How sequence changes in an antibody Fv altered its predicted fit to a DUF1858 domain protein

The target here is the DUF1858 domain-containing protein from Desulfitobacterium, a small, largely helical protein. The binder is an antibody Fv, with one heavy-chain and one light-chain variable domain. Everything below, structures and binding outcomes alike, was computed; nothing was measured at the bench.

Target sequence: MVNINSLMKYGDVLKQYPQLKPLFRRLGIPVSGCGIYYLLDMTLDQLAQRYNLATETLLKVLQRGY

Starting design, both chains: VH: QVQLPESGPRLVKPSETLSLTCSVSGESINNEYSDWTWIRQHPGKGLEWIGNIHYDGRTAYSPSLKTRLTISIDTSKNQFYLRLNSATAADTAVYYCARFFDEDSDDDDTIIYIAVWGQGTTVTVSS VL: DIVMTQSPLSLPVTPGEPASISCRSSQSLVDFRGYNRLDWYLQKPGQSPQLLIYLASNRASGVPDRFSGSGSGTYFTLKISRVEAEDVGVYYCMQAVGKLFTFGQGTKVEIK

Computed backbone of the complex, before any changes:
């Protein structure tokens, strides 16, 4: 189980928890591409808003790990 | 085949705005895996990165040019643009557009990496 | 801003000789995923630059085996095992860590 919150940055989450990449992919959130560097400084709250997800839903999926 | 012809005036007067267009063919500019890039090369000198734009309009600019620099994109025309205000003789260079593509595979973390450059266009800033 | 320093800046070679070019960065080029975001480009006389090596060690499509890249972190090397006449030109390293790119100064490779 991972320990994350909505204020953590996407890039830091991917670095600390690389096992979460498949979950982000399944949620439709990019994990690759040159443009990802424009997302890495977003908080998880900002990232959820960009991809039309409730922040609570995103955190629940990520914290369960699958 | 992706092609990236540069176009715009070859002569710019000092203090005027240097404006160039990169016309992208063979690939849609609306691509989340690509950065669309401007690079220049001064006479007899090396390559200098100017800036990038992503399809959604987010930009990254060279700190040395940032105050004069605007890069923009028009996905409906499949083009992106360079504007450099207050041109001086120091802006005389060959200007290239380029595409940097970076995608990893969902299944095995393999990286697909492509870099394609235009032919370059010479811009002279002189009275 | 990451400073990229190439050595040597000029490299005369005899055909058939090996050649080695180094590139040093002021900061680590390891990205958030653990890849060394360092490319090598060749600009042949009168041409646009072309990609030789990406992510420090991977040859781009169509690049001959005589080109190899190595290194990690802040120090990188491009090697040509046996220089050929078609290999003349200026070689550039480029860092692509994060949103800002930086080129090295270039290394001019010439026959003799």

Residues are numbered sequentially along each chain as shown, not by an antibody scheme. In the starting model, the binder sat over the target's Cys34 to Leu40 helix and the loop before it. Heavy-chain Asp35 (CDR-H1) packed on target Cys34 and Tyr38 and hydrogen-bonded to Tyr38. In CDR-H2, His54 and Arg58 packed on Tyr38, while Asp56 formed a salt bridge with target Arg50. Asp106 in CDR-H3 paired with target Arg25. On the light chain, Phe32 (CDR-L1) lay against target Leu14, Ile36, Tyr37 and Leu40. Each trial below changed the template, meaning the best design so far, and a variant became the new template only if it was predicted to bind better.

The first trial combined heavy-chain arginine 58 to valine (CDR-H2), light-chain aspartate 31 to valine (CDR-L1) and light-chain glycine 98 to isoleucine (CDR-L3). Arg58 packed on target Tyr38 with its charge near Arg50, Asp31 hydrogen-bonded to target Tyr37, and Gly98 only grazed Tyr37. Against the template, the predicted binding was weaker, and the template stayed. The variant's placement was too uncertain to read new contacts, but valine cannot replace aspartate's hydrogen bond, which may have contributed.

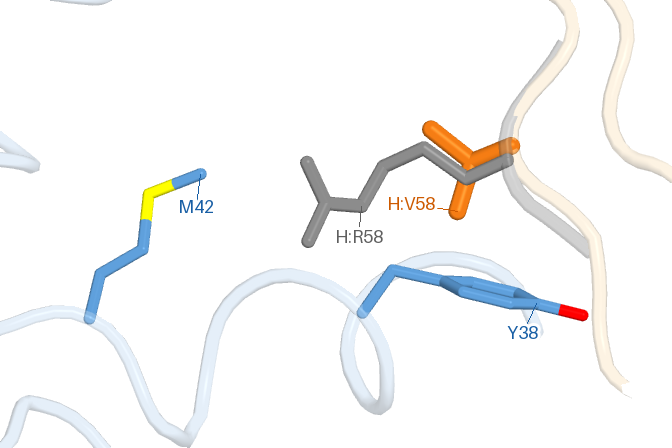
Heavy-chain arginine 58 to valine laid onto the earlier design's pose, with the old side chain gray, the new one orange, and target Tyr38 and Met42 blue. In every panel, a dashed line is a polar contact in that particular model; the text follows the consensus of the predictions, so the two can differ.

The second trial paired heavy-chain asparagine 52 to isoleucine (CDR-H2) with heavy-chain phenylalanine 100 to valine (CDR-H3). Asn52 lightly touched target Tyr38, and Phe100 lightly touched Cys34. For this variant the predicted affinity showed a loss, so neither replacement was kept. No reliable new pose emerged. One possible factor is that valine is smaller than phenylalanine and has no aromatic ring.

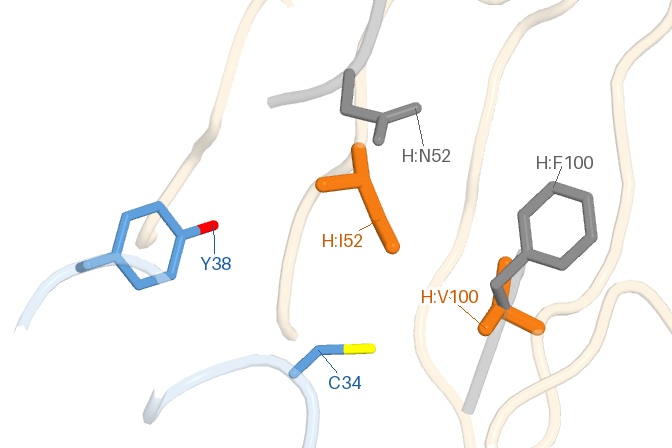
Heavy-chain asparagine 52 to isoleucine and phenylalanine 100 to valine, shown with target Cys34 and Tyr38.

The third trial put heavy-chain asparagine 52 to tyrosine together with heavy-chain arginine 58 to leucine, both in CDR-H2. The old residues were the same light neighbor of Tyr38 and the same arginine packed on Tyr38 near Arg50. Given these replacements, the variant was expected to fall short of the template in binding the target, and it was dropped. Its contacts could not be assigned with confidence. Leucine, like valine before it, lacks arginine's polar, charged end, which may matter here despite the like charge nearby.

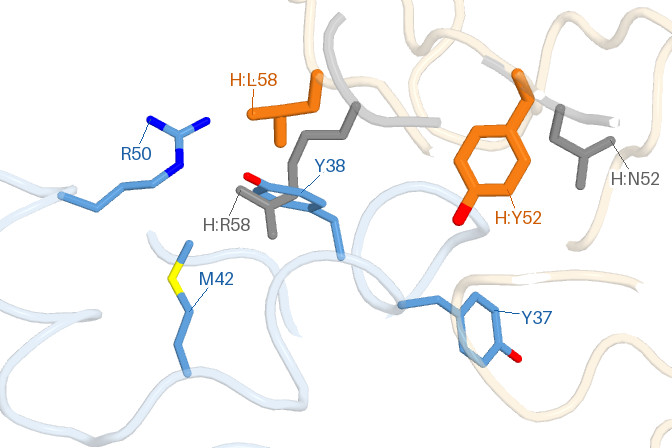
Heavy-chain arginine 58 to leucine and asparagine 52 to tyrosine, shown with target Tyr37, Tyr38, Met42 and Arg50.

The fourth trial joined heavy-chain phenylalanine 100 to serine (CDR-H3) with light-chain phenylalanine 32 to isoleucine (CDR-L1). Phe100 made its slight contact with Cys34, while Phe32 filled the greasy patch of Leu14, Ile36, Tyr37 and Leu40. As modeled, the pair appeared to impair binding, and the template was unchanged. The new arrangement was not dependable enough to interpret in detail. Both replacements removed an aromatic ring, a plausible cost, though the trial cannot say which mattered more.

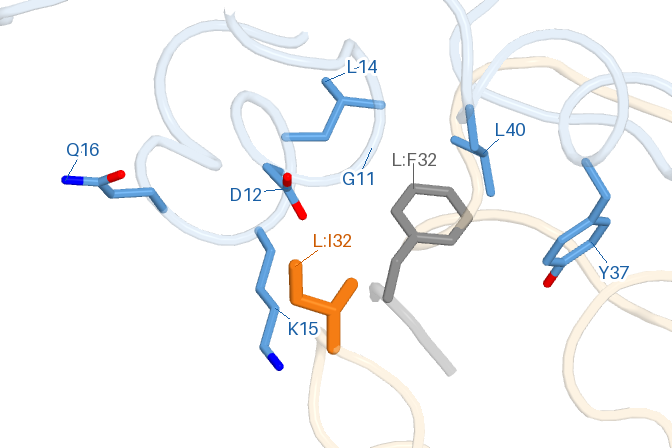
Light-chain phenylalanine 32 to isoleucine laid onto the earlier design's pose, with target Gly11, Asp12, Leu14, Lys15, Gln16, Tyr37 and Leu40.

The fifth trial made heavy-chain threonine 59 to methionine (CDR-H2) and heavy-chain phenylalanine 100 to arginine (CDR-H3). Thr59 had a marginal contact with Tyr38, and Phe100 one with Cys34. In this variant, the predicted interaction with the target was strengthened, and both replacements were carried forward. Met59 stayed at the margin of Tyr38, and Arg100 lightly reached both Cys34 and Tyr37. Arg58 now packed on Gly35 and hydrogen-bonded to its backbone. That added polar contact may have helped, but the two replacements cannot be credited separately.

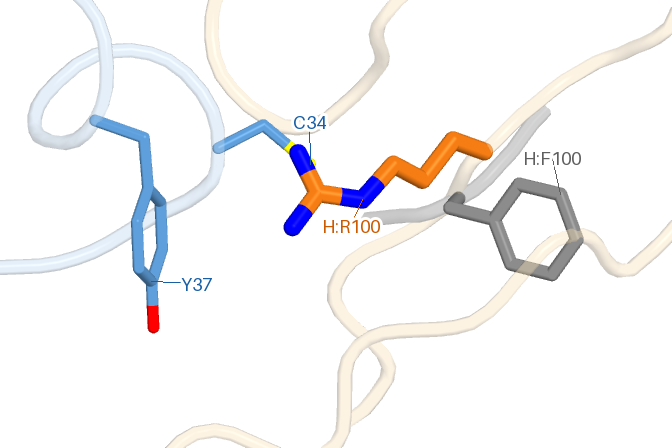
Heavy-chain phenylalanine 100 to arginine, shown with target Cys34 and Tyr37.

The sixth trial was a single replacement, light-chain arginine 37 to alanine in CDR-L1. In the new template Arg37 hydrogen-bonded to target Tyr37. Compared with the template, the variant was predicted to be stronger, and it became the template. Ala37 itself made no lasting contact, and the heavy-chain Asp56 salt bridge with Arg50 and Arg58's packing on Gly35 disappeared. In exchange, CDR-H3 gained an Asp108 salt bridge with target Arg25, a backbone hydrogen bond from Asp107 to Ser32, and a Thr110 hydrogen bond to the backbone of Gly33. These new polar contacts probably outweighed the lost ones.

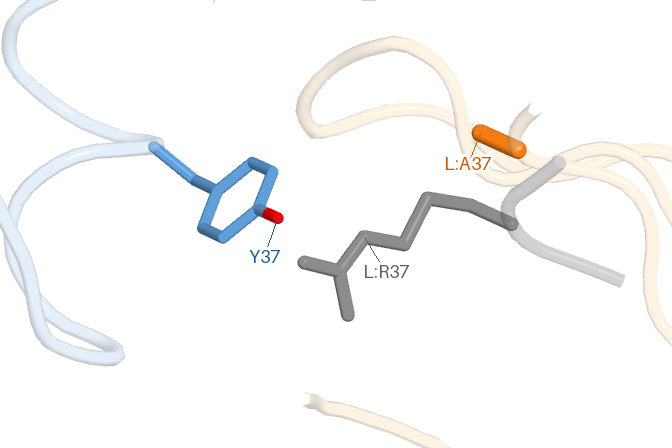
Light-chain arginine 37 to alanine, shown with target Tyr37.

The seventh trial combined heavy-chain aspartate 108 to alanine (CDR-H3) with light-chain glycine 98 to threonine (CDR-L3). Asp108 held the salt bridge with Arg25 and a backbone hydrogen bond to Lys21; Gly98 skimmed Tyr37. The variant's predicted affinity registered a loss, and the template was retained. Ala108 lost touch with the target, Thr98 still skimmed Tyr37, and heavy-chain Thr110 no longer packed on Gly33. Alanine has no charge to offer Arg25, which likely explains part of the drop.

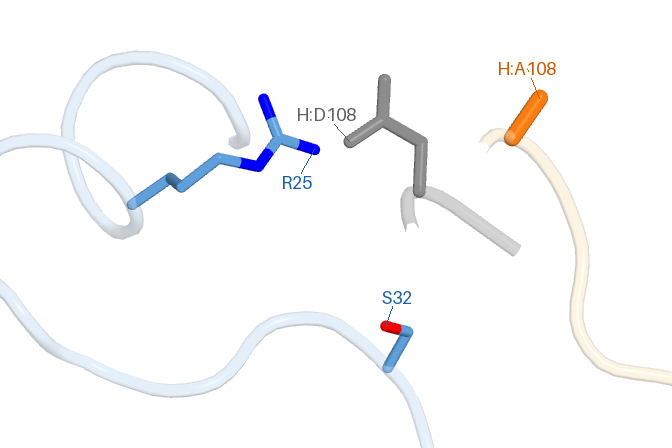
Heavy-chain aspartate 108 to alanine, shown with target Arg25 and Ser32.

The eighth trial made heavy-chain aspartate 35 to proline (CDR-H1) and light-chain arginine 33 to lysine (CDR-L1). Asp35 packed on and hydrogen-bonded to Tyr38, whereas Arg33 was only near Tyr37. With these replacements, the variant was expected to fall far short of the template, which stood. Its pose was too unsure to list contacts. Proline's side chain cannot hydrogen-bond to Tyr38, a likely contributor to the large drop.

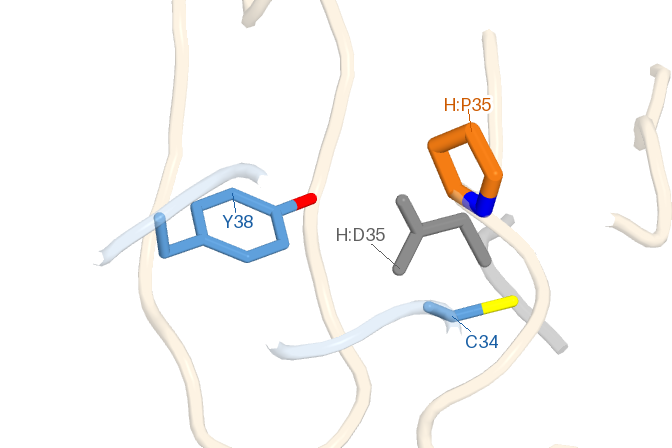
Heavy-chain aspartate 35 to proline laid onto the earlier design's pose, with target Cys34 and Tyr38.

The ninth trial brought together heavy-chain glutamate 32 to threonine (CDR-H1) and light-chain valine 97 to asparagine (CDR-L3). Glu32 sat at the edge of Cys34, and Val97 at the edge of Tyr37. The modeled pair appeared to impair binding, so the template did not change. Thr32 kept its faint contact, while Asn97 lost its own. Such small differences do not really explain the result.

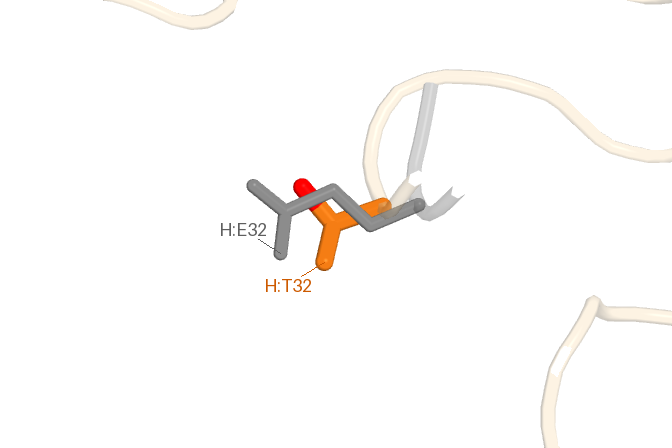
Heavy-chain glutamate 32 to threonine, with no target residue close enough to be drawn.

The tenth trial carried three replacements: heavy-chain aspartate 107 to glutamate and isoleucine 112 to threonine, both in CDR-H3, and light-chain phenylalanine 32 to tryptophan in CDR-L1. Asp107 made a backbone hydrogen bond to Ser32, Ile112 packed on Cys34 and Tyr37, and Phe32 lay on Gly11, Leu14, Ile36, Tyr37 and Leu40. The predicted interaction was preserved at about the same strength, and the template was kept. Glu107 held its backbone bond. Thr112 left Cys34 but packed on and hydrogen-bonded to Tyr37, and Trp32 kept its neighbors except Tyr37. Heavy-chain Arg100 now packed on Tyr37, while light-chain Val30 lost a backbone hydrogen bond to Lys15. Gains and losses seem to have roughly balanced.

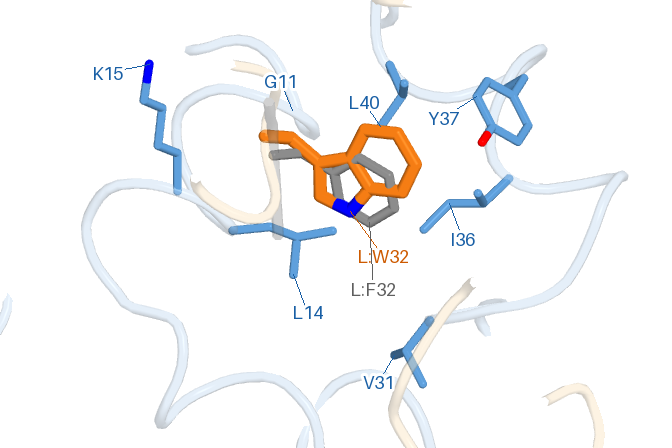
Light-chain phenylalanine 32 to tryptophan, shown with target Gly11, Leu14, Lys15, Val31, Ile36, Tyr37 and Leu40.

The eleventh trial made heavy-chain arginine 100 to tryptophan and isoleucine 112 to valine, both in CDR-H3. Arg100 made light contact with Cys34 and Tyr37, and Ile112 packed on both. Set against the template, the variant was predicted to be stronger, and both replacements were carried forward. Trp100 packed firmly on Tyr37, while Val112 kept Tyr37 but not Cys34. Aromatic packing between Trp100 and Tyr37 is a reasonable explanation, though valine's share is unknown.

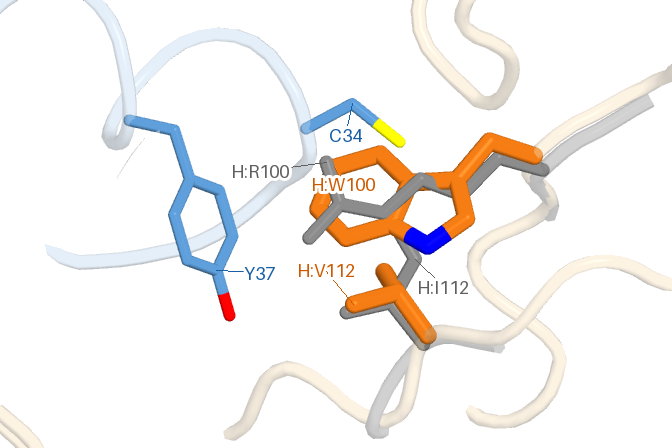
Heavy-chain isoleucine 112 to valine and arginine 100 to tryptophan, shown with target Cys34 and Tyr37.

The twelfth trial tested one replacement, heavy-chain tryptophan 100 to histidine, at the CDR-H3 position now packed on Tyr37. For this variant the predicted affinity was a loss, and tryptophan stayed. His100 only brushed Cys34, although Val112 picked up packing there. Histidine's smaller, more polar ring probably offers less surface for Tyr37.

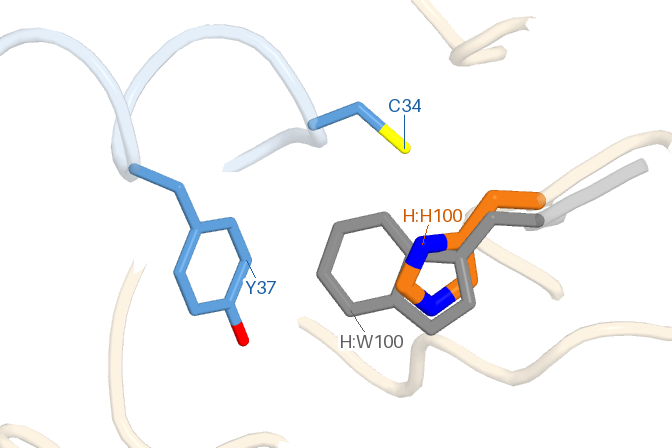
Heavy-chain tryptophan 100 to histidine, shown with target Cys34 and Tyr37.

The thirteenth trial paired light-chain phenylalanine 32 to tyrosine (CDR-L1) with light-chain leucine 100 to phenylalanine (CDR-L3). Phe32 covered its usual patch from Gly11 to Leu40, and Leu100 had no steady contact with the target. The variant was expected to about equal the template in binding, and neither replacement was adopted. Tyr32 kept every one of Phe32's neighbors, and Phe100 remained out of contact. Tyrosine retains the aromatic ring, which fits the unchanged prediction.

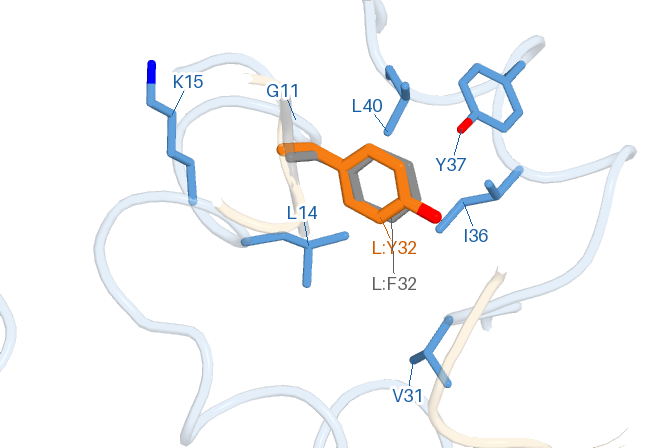
Light-chain phenylalanine 32 to tyrosine, shown with target Gly11, Leu14, Lys15, Val31, Ile36, Tyr37 and Leu40.

The fourteenth trial was heavy-chain phenylalanine 101 to aspartate alone, in CDR-H3. Phe101 had no steady contact with the target. As modeled, the replacement appeared to impair binding severely, and the template held. Asp101 came only marginally near Cys34. Asp35 and Val112 gained packing on Cys34, and Asp102 gained a hydrogen bond to the backbone of Gly33, but light-chain Val30 lost its contacts with Lys15. These changes do not account for so large a drop.

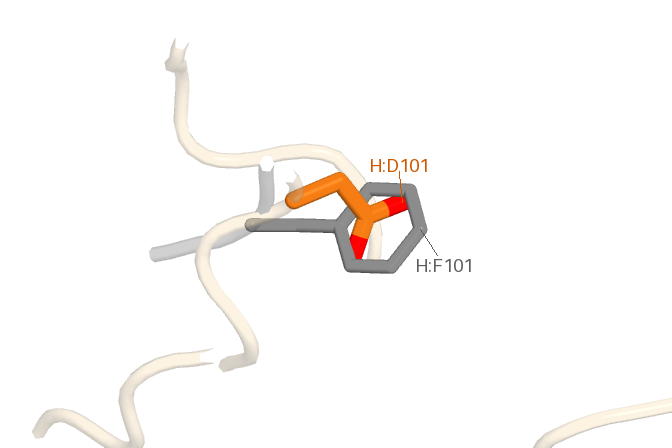
Heavy-chain phenylalanine 101 to aspartate, with no target residue close enough to be drawn.

The fifteenth trial combined heavy-chain phenylalanine 101 to aspartate, heavy-chain tyrosine 113 to asparagine (also CDR-H3) and light-chain phenylalanine 32 to tyrosine. Neither Phe101 nor Tyr113 steadily touched the target, while Phe32 covered its familiar patch. In this variant, the predicted interaction was strengthened, and all three replacements entered the template. Asp101 and Asn113 stayed off the target, and Tyr32 kept its neighbors except Gly11. Trp100 and Asp35 now packed on Cys34, and Glu32 formed a backbone-to-backbone hydrogen bond with it. CDR-H3 lost its hydrogen bonds from Asp107, Asp108 and Thr110. The extra contacts at Cys34 may have helped, but the contacts do not show why aspartate 101 fared so differently in this company.

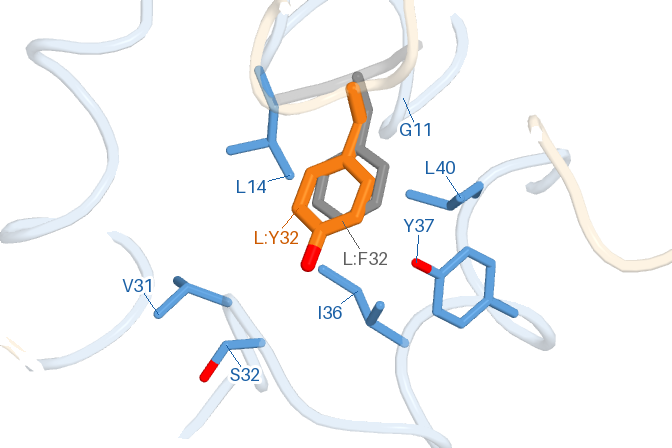
Light-chain phenylalanine 32 to tyrosine, shown with target Gly11, Leu14, Val31, Ser32, Ile36, Tyr37 and Leu40.

The sixteenth trial made heavy-chain tryptophan 100 to arginine and aspartate 108 to glycine, both in CDR-H3. Trp100 packed on Cys34 and Tyr37; Asp108 no longer had a steady contact. Relative to the template, the variant was predicted to be far weaker, and it was set aside. Arg100 packed on the same two residues and Gly108 touched nothing, so the contacts leave the size of the loss unexplained. Losing tryptophan's broad aromatic surface may be part of it.

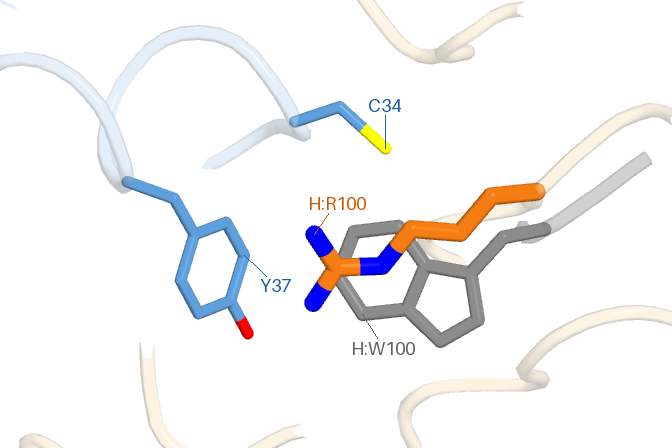
Heavy-chain tryptophan 100 to arginine, shown with target Cys34 and Tyr37.

The seventeenth trial joined heavy-chain tryptophan 100 to arginine with threonine 110 to proline and isoleucine 114 to methionine, all in CDR-H3. Trp100 packed on Cys34 and Tyr37, while Thr110 and Ile114 made no steady contact. The predicted affinity showed a large loss, and the template remained. Arg100 again packed on Cys34 and Tyr37, and the other two stayed out of contact. Asp107 gained a salt bridge with Arg25, Ile111 packed on Gly33, and Asp102 bonded to Gly33's backbone. Against that, Asp102 lost its packing and hydrogen bond on Tyr37, and Glu32 lost its bond with Cys34. Those losses may have outweighed the gains.

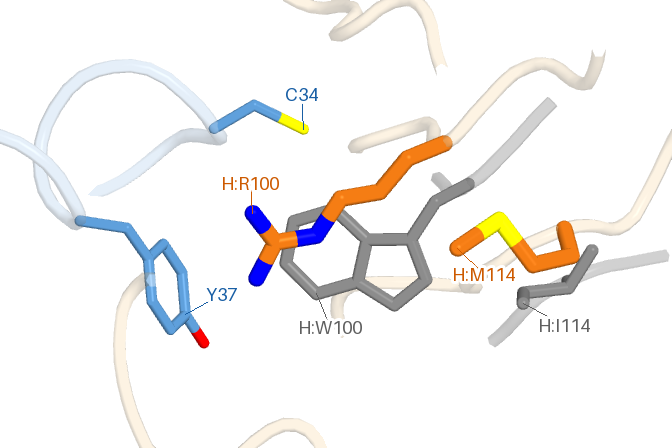
Heavy-chain tryptophan 100 to arginine and isoleucine 114 to methionine, shown with target Cys34 and Tyr37.

The overall best was therefore the variant from the fifteenth trial, predicted to bind far better than the starting design. Relative to the start, its heavy chain carried methionine 59, tryptophan 100, aspartate 101, valine 112 and asparagine 113, and its light chain tyrosine 32 and alanine 37.

Final design, both chains: VH: QVQLPESGPRLVKPSETLSLTCSVSGESINNEYSDWTWIRQHPGKGLEWIGNIHYDGRMAYSPSLKTRLTISIDTSKNQFYLRLNSATAADTAVYYCARWDDEDSDDDDTIVNIAVWGQGTTVTVSS VL: DIVMTQSPLSLPVTPGEPASISCRSSQSLVDYRGYNALDWYLQKPGQSPQLLIYLASNRASGVPDRFSGSGSGTYFTLKISRVEAEDVGVYYCMQAVGKLFTFGQGTKVEIK

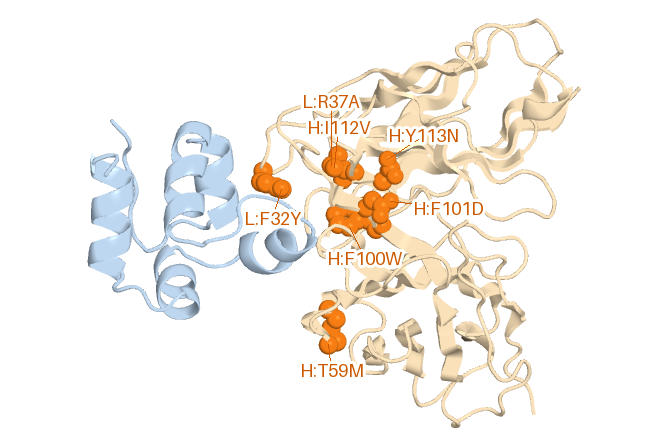
The whole final complex, with the target pale blue, the binder pale orange, and the side chains that differ from the start as orange spheres.

Taken together, the predictions favored a binder that gripped the target's Cys34, Tyr37 and Tyr38 and covered the greasy patch of Leu14, Ile36 and Leu40. Heavy-chain position 100 called for a large aromatic, best met by tryptophan. Histidine alone was worse there, and arginine came with large losses in two combinations, although it had earlier been part of an improvement over phenylalanine. Light-chain position 32 wanted an aromatic ring: phenylalanine and tyrosine looked interchangeable, tryptophan was tolerated in company, and isoleucine appeared only in a weaker pair.

Heavy-chain position 35 was best left as aspartate, which both packed on and hydrogen-bonded to Tyr38; proline there came with a large loss, though lysine 33 on the light chain was changed alongside it. Arginine at heavy-chain 58 and asparagine at 52 also looked worth keeping, since the replacements tried at each came in weaker combinations. At light-chain 37, small alanine was clearly favored over arginine, even at the cost of a hydrogen bond. Heavy-chain 101 deserves the most caution: aspartate was very costly alone yet part of the best combination, so it should be considered together with its partners. What to avoid, on these predictions, is trading away the aromatic surface facing Tyr37 or the polar groups facing Tyr38, and judging a replacement by its listed contacts alone.